Scientist: One arginine on a helix of the target meets residues from two binder loops at once. The target is a bacterial phosphopantetheine adenylyltransferase, with this sequence: MSASPLRCEVARLRRTRRASRRAIYPGSFDPVTYGHIDVIERAAHVFDEVIVAVANNIQKKPLFDTRERVAMLLESTKSIKGIRIDVFDGLVIDFAHKNNANVLIRGLRMVSDFEYEFQMALTNRRLAEDIETVFLMPSEGYSFLSSTLIKEAVSLGADVSSFVPEDVAKRLKKRLSSRRRQGA

The binder is a nanobody, numbered sequentially along its chain, and it starts as: QVQLQESGGGLVQAGGSLRLSCAASGRTSSILAMGWFRQAPGKEREFVATIALYDDDTYYTDSVKGRFTISRDNAKNTVYLQMNSLKPDDTAVYYCAASNSVRYVNIDPSDYQYWGQGTQVTVSS

The two are predicted to dock like this:
């Protein structure tokens, strides 16, 4: 049974009236960790749509290129509803405006993160007063995770399978085993 | 920031072949998928084929499966559409498109942020 034009319009208006609360979770994700995934899952419970926004122009040379980071993210989050993965260049606030999102999500792991995140949040507010930064705390078991620490641990031969998805652990081992043999 | 330029269109007899190329320039590292759409006179733009640049997975509309092949050259940021066994019904303007967003498979025009100017393909009987 097809809906009448009016009923179709009302149904569309109802969806628009309950418009998505859309948030941006930006990061390098080089690579994604269980800490990142935990924040994504928590954000998906708070917001109707979460855009996991992979930064393309990282000042430091990343271990994995942008498409590799997206592939790992997509595999790691395939069971999480209400998310999509985008790549962005330039200022995150410009990306947020283009996507009609007024919330930036940041993971806040430890007190040592606070200074950097505070400065970034203030900078973004000065550049776009209509965009708010929301901090989400990962679960206690993941509060110490960082991509940098995990990369260092793998380069020293550690098993990081409890900190990153299995696919990510395999890619780390393959990538950093070559560097270790070369003395990098 | 991304510019797309198609080439390779033209006139061909039914049963013949053409190869379309789409060269991407600008900030191409942000592109996650590239695809081809086509628009015949008086019709809406329709999906033809897409390739995911993060894993090279491909998807085709049913009417071109087995005849068309999408592929890419990593070194040149170029995507190709090999079109074999062409039929008069394949006559259309073919558009290259690129996307910096993914969920699964990008088959809707709204999934694509960047578009080329189009290249005419005409298949004569």
């Amino acid at each position: 049974m097809s809906a009448s034009p009016l009923r179709c319009e009302v149904a569309r208006l109802r969806r628009t009236r309950r418009a998505s609360r859309r948030a941006i979770y930006p990061g390098s994700f080089d690579p994604v960790t269980y800490g990142h995934i935990d924040v994504i899952e928590r954000a998906a419970h708070v917001f109707d749509e979460v855009i996991v926004a992979v930064a393309n122009n990282i000042q430091k040379k990343p271990l994995f290129d942008t498409r590799e980071r997206v592939a790992m993210l997509l595999e790691s989050t395939k069971s999480i509803k209400g998310i999509r993965i985008d790549v962005f260049d330039g200022l995150v606030i410009d990306f947020a405006h283009k996507n009609n999102a007024n919330v930036l999500i940041r993971g806040l792991r430890m007190v040592s993160d606070f200074e950097y995140e505070f400065q970034m949040a203030l900078t973004n507010r000065r550049l776009a007063e209509d965009i708010e930064t929301v901090f989400l705390m990962p679960s206690e078991g993941y509060s110490f995770l960082s991509s940098t620490l995990i990369k260092e641990a793998v380069s020293l031969g550690a098993d990081v399978s409890s900190f990153v998805p299995e696919d990510v652990a395999k890619r780390l081992k393959k990538r950093l085993s070559s560097r270790r043999r070369q003395g990098a | 920031q991304v510019q797309l330029q198609e080439s390779g269109g033209g006139l061909v007899q039914a049963g013949g072949s053409l190869r379309l190329s789409c060269a991407a320039s600008g900030r191409t590292s942000s592109i996650l998928a590239m695809g081809w759409f086509r628009q015949a006179p008086g019709k809406e733009r329709e999906f033809v084929a897409t390739i995911a640049l993060y894993d090279d997975d491909t998807y085709y509309t049913d009417s071109v499966k087995g005849r068309f092949t999408i592929s890419r050259d990593n070194a040149k940021n170029t995507v190709y559409l090999q079109m074999n066994s062409l039929k008069p019904d394949d006559t259309a303007v073919y558009y290259c498109a690129a996307s910096n967003s993914v969920r699964y498979v990008n088959i809707d025009p709204s999934d694509y942020q960047y578009w080329g100017q189009g290249t005419q393909v005409t298949v004569s009987s």

Colleague: Nothing here is measured; structures and outcomes alike are computed predictions. That arginine is R67. It hydrogen-bonds to the backbone of binder T28 and I31 in CDR1, while L53 and Y54 in CDR2 rest against it. CDR3 runs alongside the target strand from R84 to V87.

Scientist: For the first round, how does L53Y change binding?

Colleague: It erodes predicted binding. Binder L53 lies against target R67, and with tyrosine there is no reliable placement of the nanobody. The ring may be too bulky, so we keep leucine.

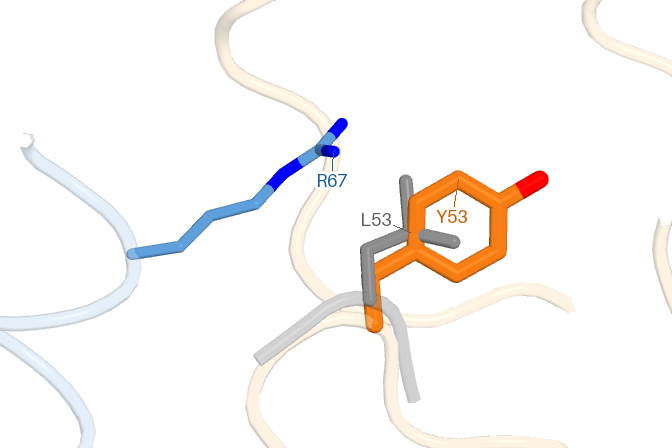
L53Y near target R67, with the old side chain gray, the new one orange and target residues blue. Only one of the repeated predictions is pictured each time, with dashes for its possible hydrogen bonds; some don't hold up in repeat predictions, and the text doesn't count them.

Scientist: Is binding enhanced by Y104R?

Colleague: Yes, in the prediction, and it becomes the running best. The CDR3 tyrosine only grazes target K78, and the arginine has no consistent partner, so contacts don't explain the gain.

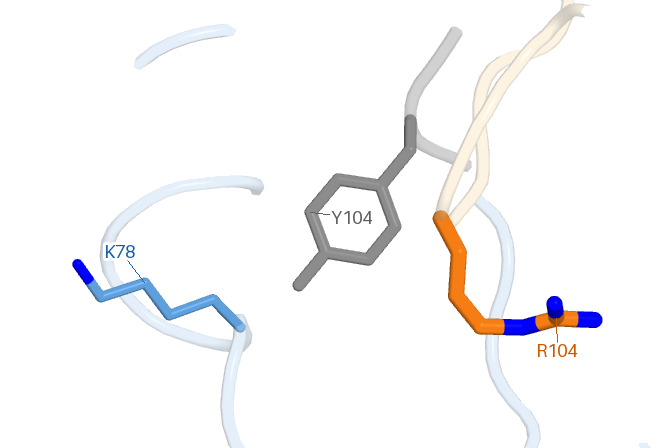
Y104R near target K78.

Scientist: Were the binder to carry N100V, how would it fare?

Colleague: Likely on par with the running best, so N100 stays. Both residues bond backbone to backbone with target V87, which presumably makes the side chain secondary.

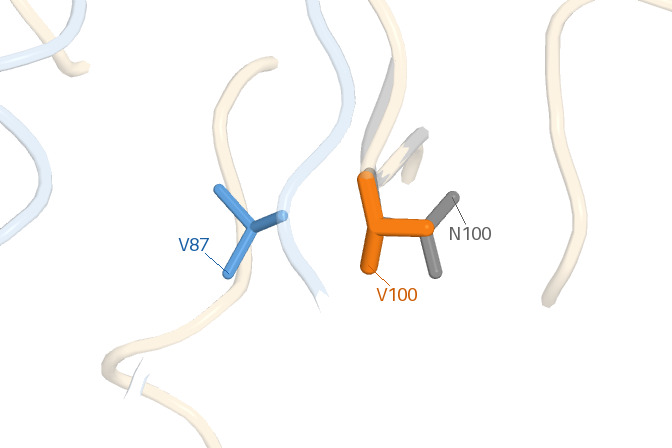
N100V near target V87.

Scientist: Does V102W bind less or more avidly?

Colleague: Far less avidly, as modelled. Binder V102 nestles against target L74 and I85 and pairs with the I85 backbone. Tryptophan leaves the docking uncertain, probably because it cannot fit between helix and strand.

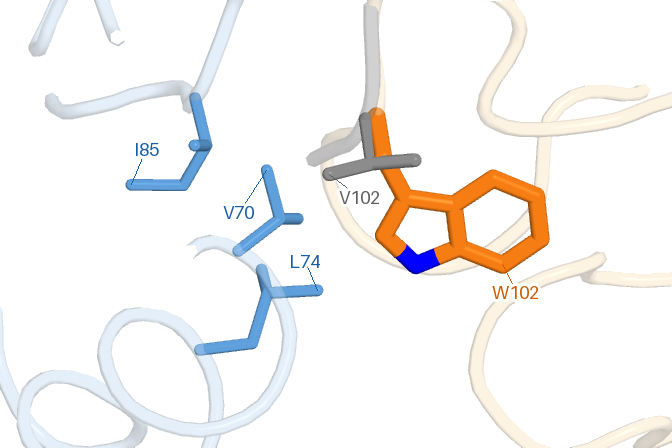
V102W with target V70, L74 and I85.

Scientist: What does D108E do to binding?

Colleague: It leaves predicted binding about as is, and we don't adopt it. Neither acid at this CDR3 position keeps a contact with the target.

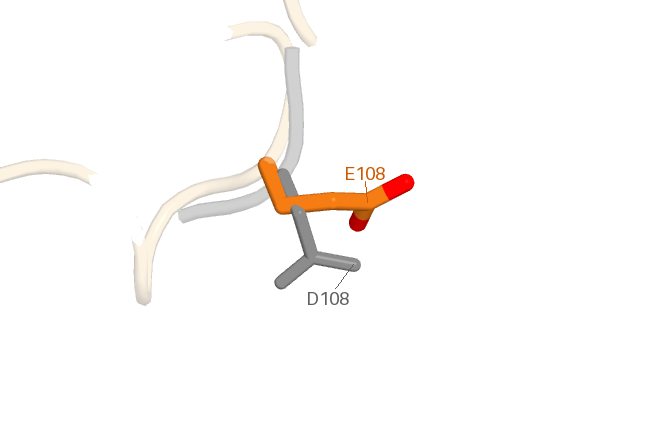
D108E, with no target residue close enough to draw.

Scientist: Does L53I+Y54F enhance binding?

Colleague: No, predicted binding is greatly diminished. Binder L53 leans on target R67, and Y54 covers R67, A71 and L74, but the variant has no dependable binding mode. Earlier branching at 53 or the missing hydroxyl at 54 could be responsible.

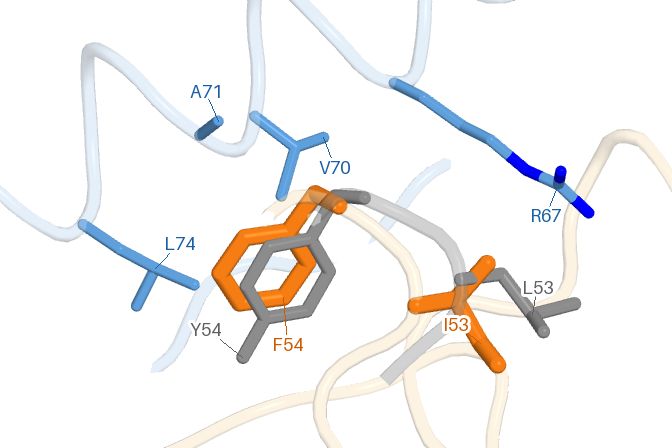
L53I+Y54F with target R67, V70, A71 and L74.

Scientist: How would I31L+V102T fare?

Colleague: Likely better, and both swaps join the running best. Binder L31 preserves the backbone bond to target R67. T102 still touches L74 and pairs with the I85 backbone, though it no longer packs against I85. Binder R104 also gains a hydrogen bond to the L74 backbone. This round alone can't divide the credit.

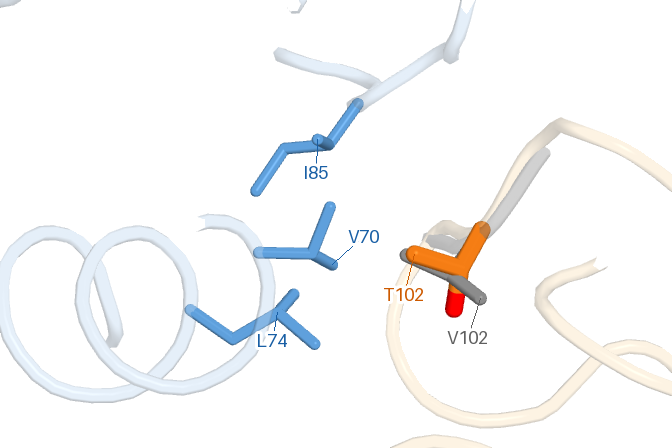
V102T with target V70, L74 and I85.

Scientist: Is S101H+R104E a less or more avid binder?

Colleague: Far less avid, by prediction. Binder S101 hydrogen-bonds to target R84 and D86, and R104 to the L74 backbone; the variant cannot be placed with confidence. Histidine may crowd the strand, while glutamate cannot donate a hydrogen bond as arginine does. Either could matter.

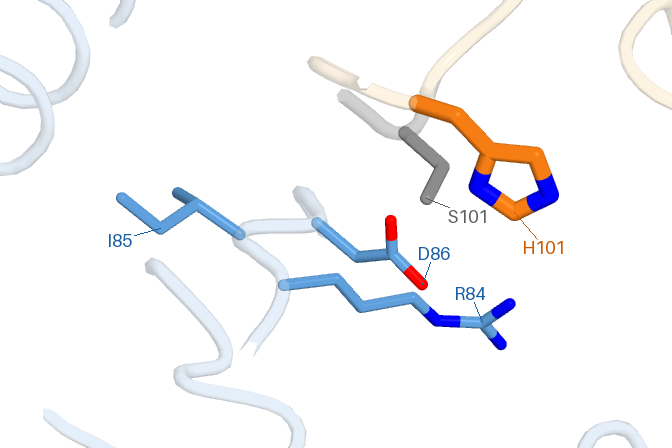
S101H with target R84, I85 and D86.

Scientist: How does N100K+S101G change binding?

Colleague: It sharply erodes predicted binding. The backbone pairing with target V87 and the serine's bonds to R84 and D86 give way to glancing contacts. Glycine lacks the hydroxyl and may loosen the loop, though the lysine could contribute too.

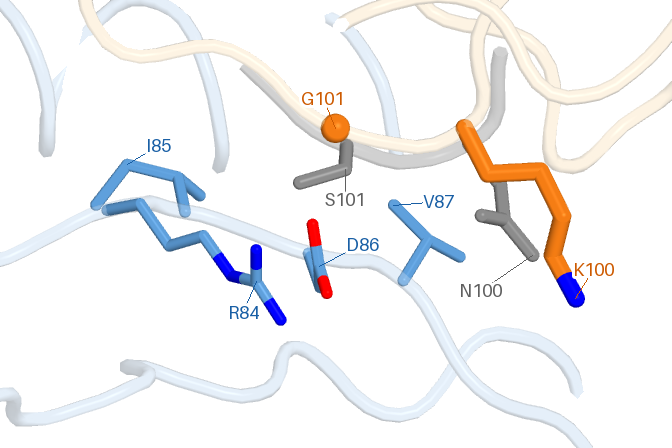
N100K+S101G with target R84, I85, D86 and V87.

Scientist: Is binding enhanced by T28V?

Colleague: No, it is predicted to be essentially unaltered, so the running best stands. This CDR1 residue bonds to target R67 through its backbone, which valine supplies equally well.

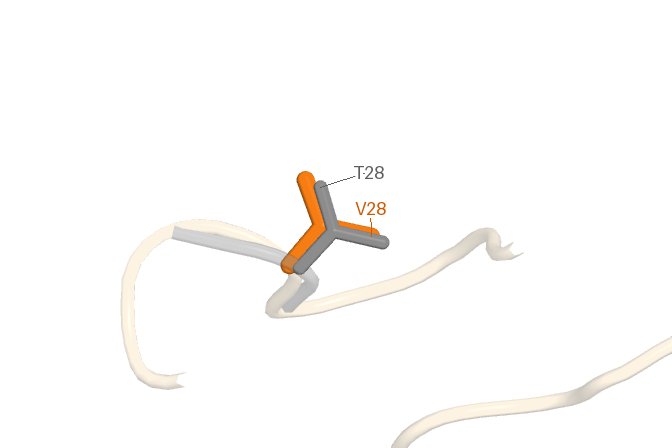
T28V, with no target residue close enough to draw.

Scientist: Were the binder to carry S101N, how would it do?

Colleague: Likely far worse. Asparagine rests on target D86 but makes neither of serine's hydrogen bonds to R84 and D86. This single swap suggests that polarity is not enough, and that the short reach of the hydroxyl matters.

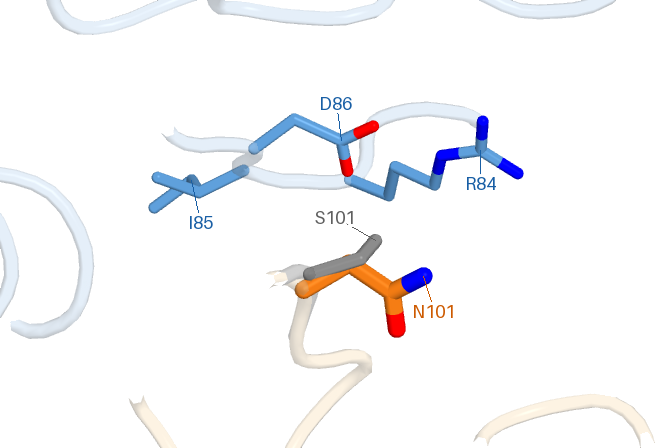
S101N with target R84, I85 and D86.

Scientist: Does T102V bind less or more avidly?

Colleague: Less avidly in the model, so threonine stays. Valine keeps the backbone pairing with target I85 but no longer packs on L74, and binder Y54 loses a contact with V70. This reversal isolates a benefit of threonine. The two are similar in shape and valine touched L74 earlier, so the cause may be a subtle shift in how the loop sits.

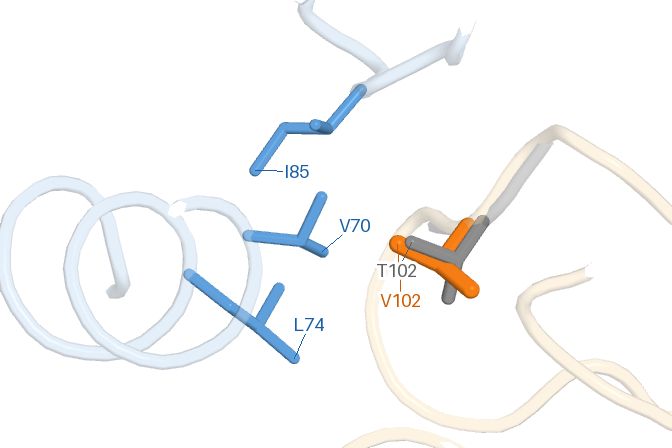
T102V with target V70, L74 and I85.

Scientist: What does L53W+S101L do to binding?

Colleague: It severely erodes predicted binding. No trustworthy arrangement replaces the contact of binder L53 with target R67 or the bonds of S101 to R84 and D86. Both swaps add bulk and one removes a hydroxyl, so either may be responsible.

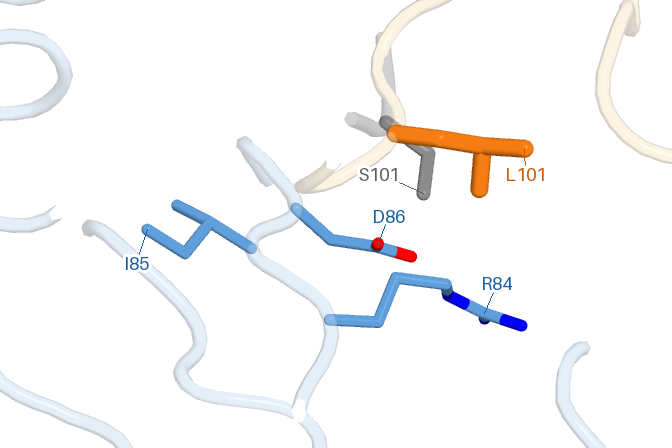
S101L laid onto the earlier design's pose, with target R84, I85 and D86.

Scientist: Does L32I+Y54R enhance binding?

Colleague: No, modelled binding is much diminished, and the docking becomes uncertain. Binder L32 sits on target V70 and V87, and Y54 spans R67, V70, A71 and L74. Arginine would bring positive charge onto a largely nonpolar patch beside R67, though the reshaped side chain at 32 could also hurt.

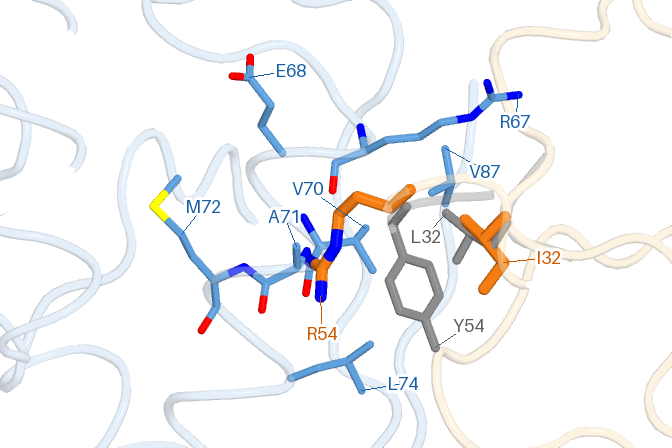
L32I+Y54R laid onto the earlier design's pose, with target residues including R67, V70, A71, L74 and V87.

Scientist: How would S30P+R104V fare?

Colleague: Likely far worse. Binder residue 30 trades target V87 for N56, T66 and R67. S29 switches its hydrogen bond from N56 to D89, and T28 loses its bond to R67, suggesting that proline reshapes CDR1. Meanwhile V104 only brushes L74, without arginine's hydrogen bond, and T102 loses L74 too. With both loops disturbed, neither swap takes sole blame.

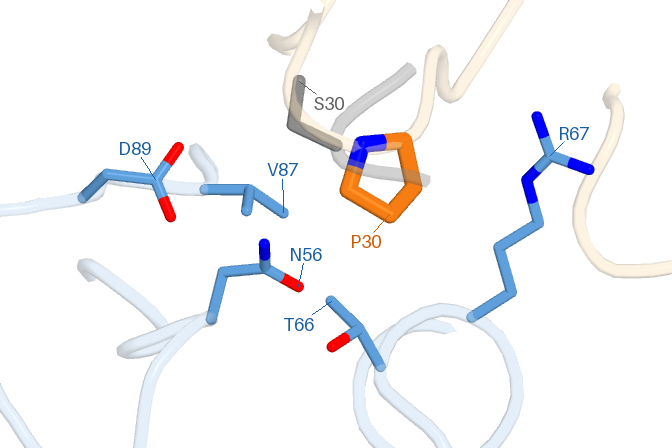
S30P with target N56, T66, R67, V87 and D89.

Scientist: Is T28E+Y54F less or more avid?

Colleague: Less avid, the prediction says. Binder E28 keeps the backbone bond to target R67 but adds no salt bridge, and F54 covers the same residues as tyrosine. Binder R104 loses its bond to L74, although the local contacts don't reveal which swap causes that.

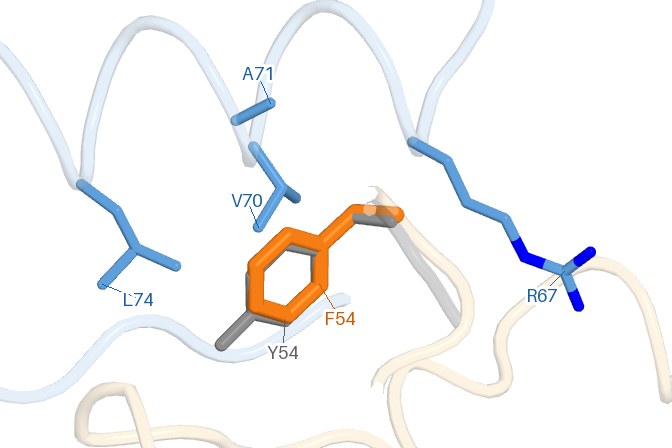
Y54F with target R67, V70, A71 and L74.

Scientist: How does T28V+D57K change binding?

Colleague: It boosts predicted binding, and both swaps enter the running best. Binder V28 retains the backbone bond to target R67, while position 57 in CDR2 has no lasting contact before or after. Since T28V alone makes little difference, D57K probably contributes, by itself or in combination, but contacts don't show how.

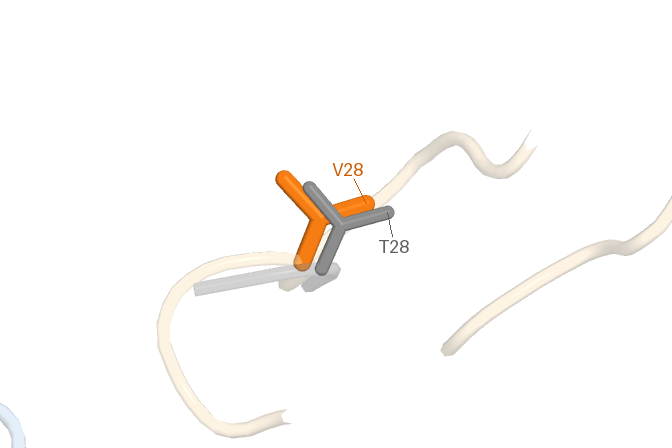
T28V, with no target residue close enough to draw.

Scientist: Is binding enhanced by S29T+L32S?

Colleague: No, it is predicted to fall steeply, with no convincing placement left. Binder S29 hydrogen-bonds to target N56, and L32 covers V70 and V87. Serine at 32 would strip away that nonpolar cover, though the added methyl at 29 may interfere as well.

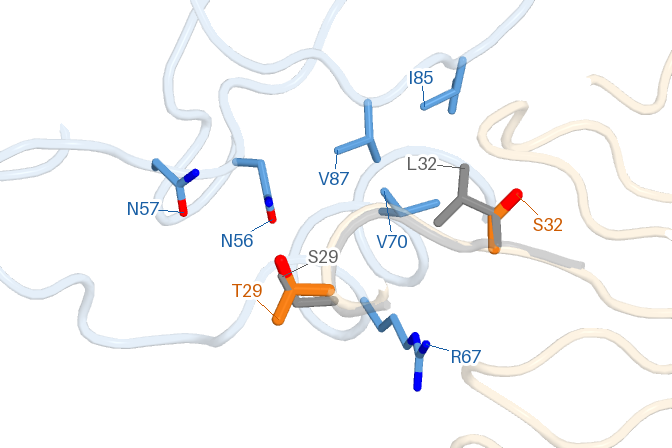
S29T+L32S laid onto the earlier design's pose, with target residues including N56, V70 and V87.

Scientist: Which design comes out best overall?

Colleague: The one carrying T28V+I31L+D57K+V102T+Y104R. It is predicted to bind far better than the start, with moderate confidence in the interface. Its sequence is: QVQLQESGGGLVQAGGSLRLSCAASGRVSSLLAMGWFRQAPGKEREFVATIALYDDKTYYTDSVKGRFTISRDNAKNTVYLQMNSLKPDDTAVYYCAASNSTRRVNIDPSDYQYWGQGTQVTVSS

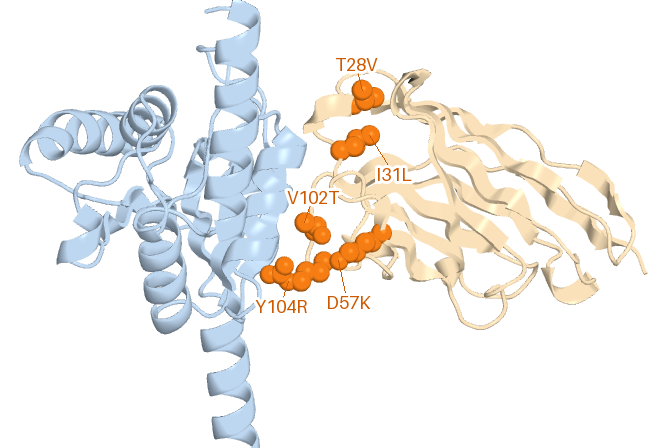
The whole final complex, with the target pale blue, the binder pale orange and side chains that differ from the start as orange spheres.

Scientist: So what does this target want from a binder?

Colleague: The predictions favor a grip on both helix and strand. On the helix side, binder residues 28 and 31 offer their backbones to target R67, with leucine at 53 packed against it. Y54 lies across R67, V70, A71 and L74, leucine at 32 bridges V70 and V87, and S29 bonds to N56.

Along the strand, they favor backbone pairing from binder positions 100 and 102, a small serine at 101 for target R84 and D86, and threonine at 102 beside L74. Binder R103, never varied, forms a salt bridge with target E49. Arginine is favored at 104, where it ends up bonding to target L74 and T77 and resting on K78. Lysine at 57 belongs to the best design, without an evident contact.

Binder positions 28, 100 and 108 tolerate the modest single swaps tried. The predictions argue against large rings at 53 or 102 and against replacing S101. On the weaker evidence of paired swaps, also avoid proline at 30, a polar residue at 32 and positive charge at 54.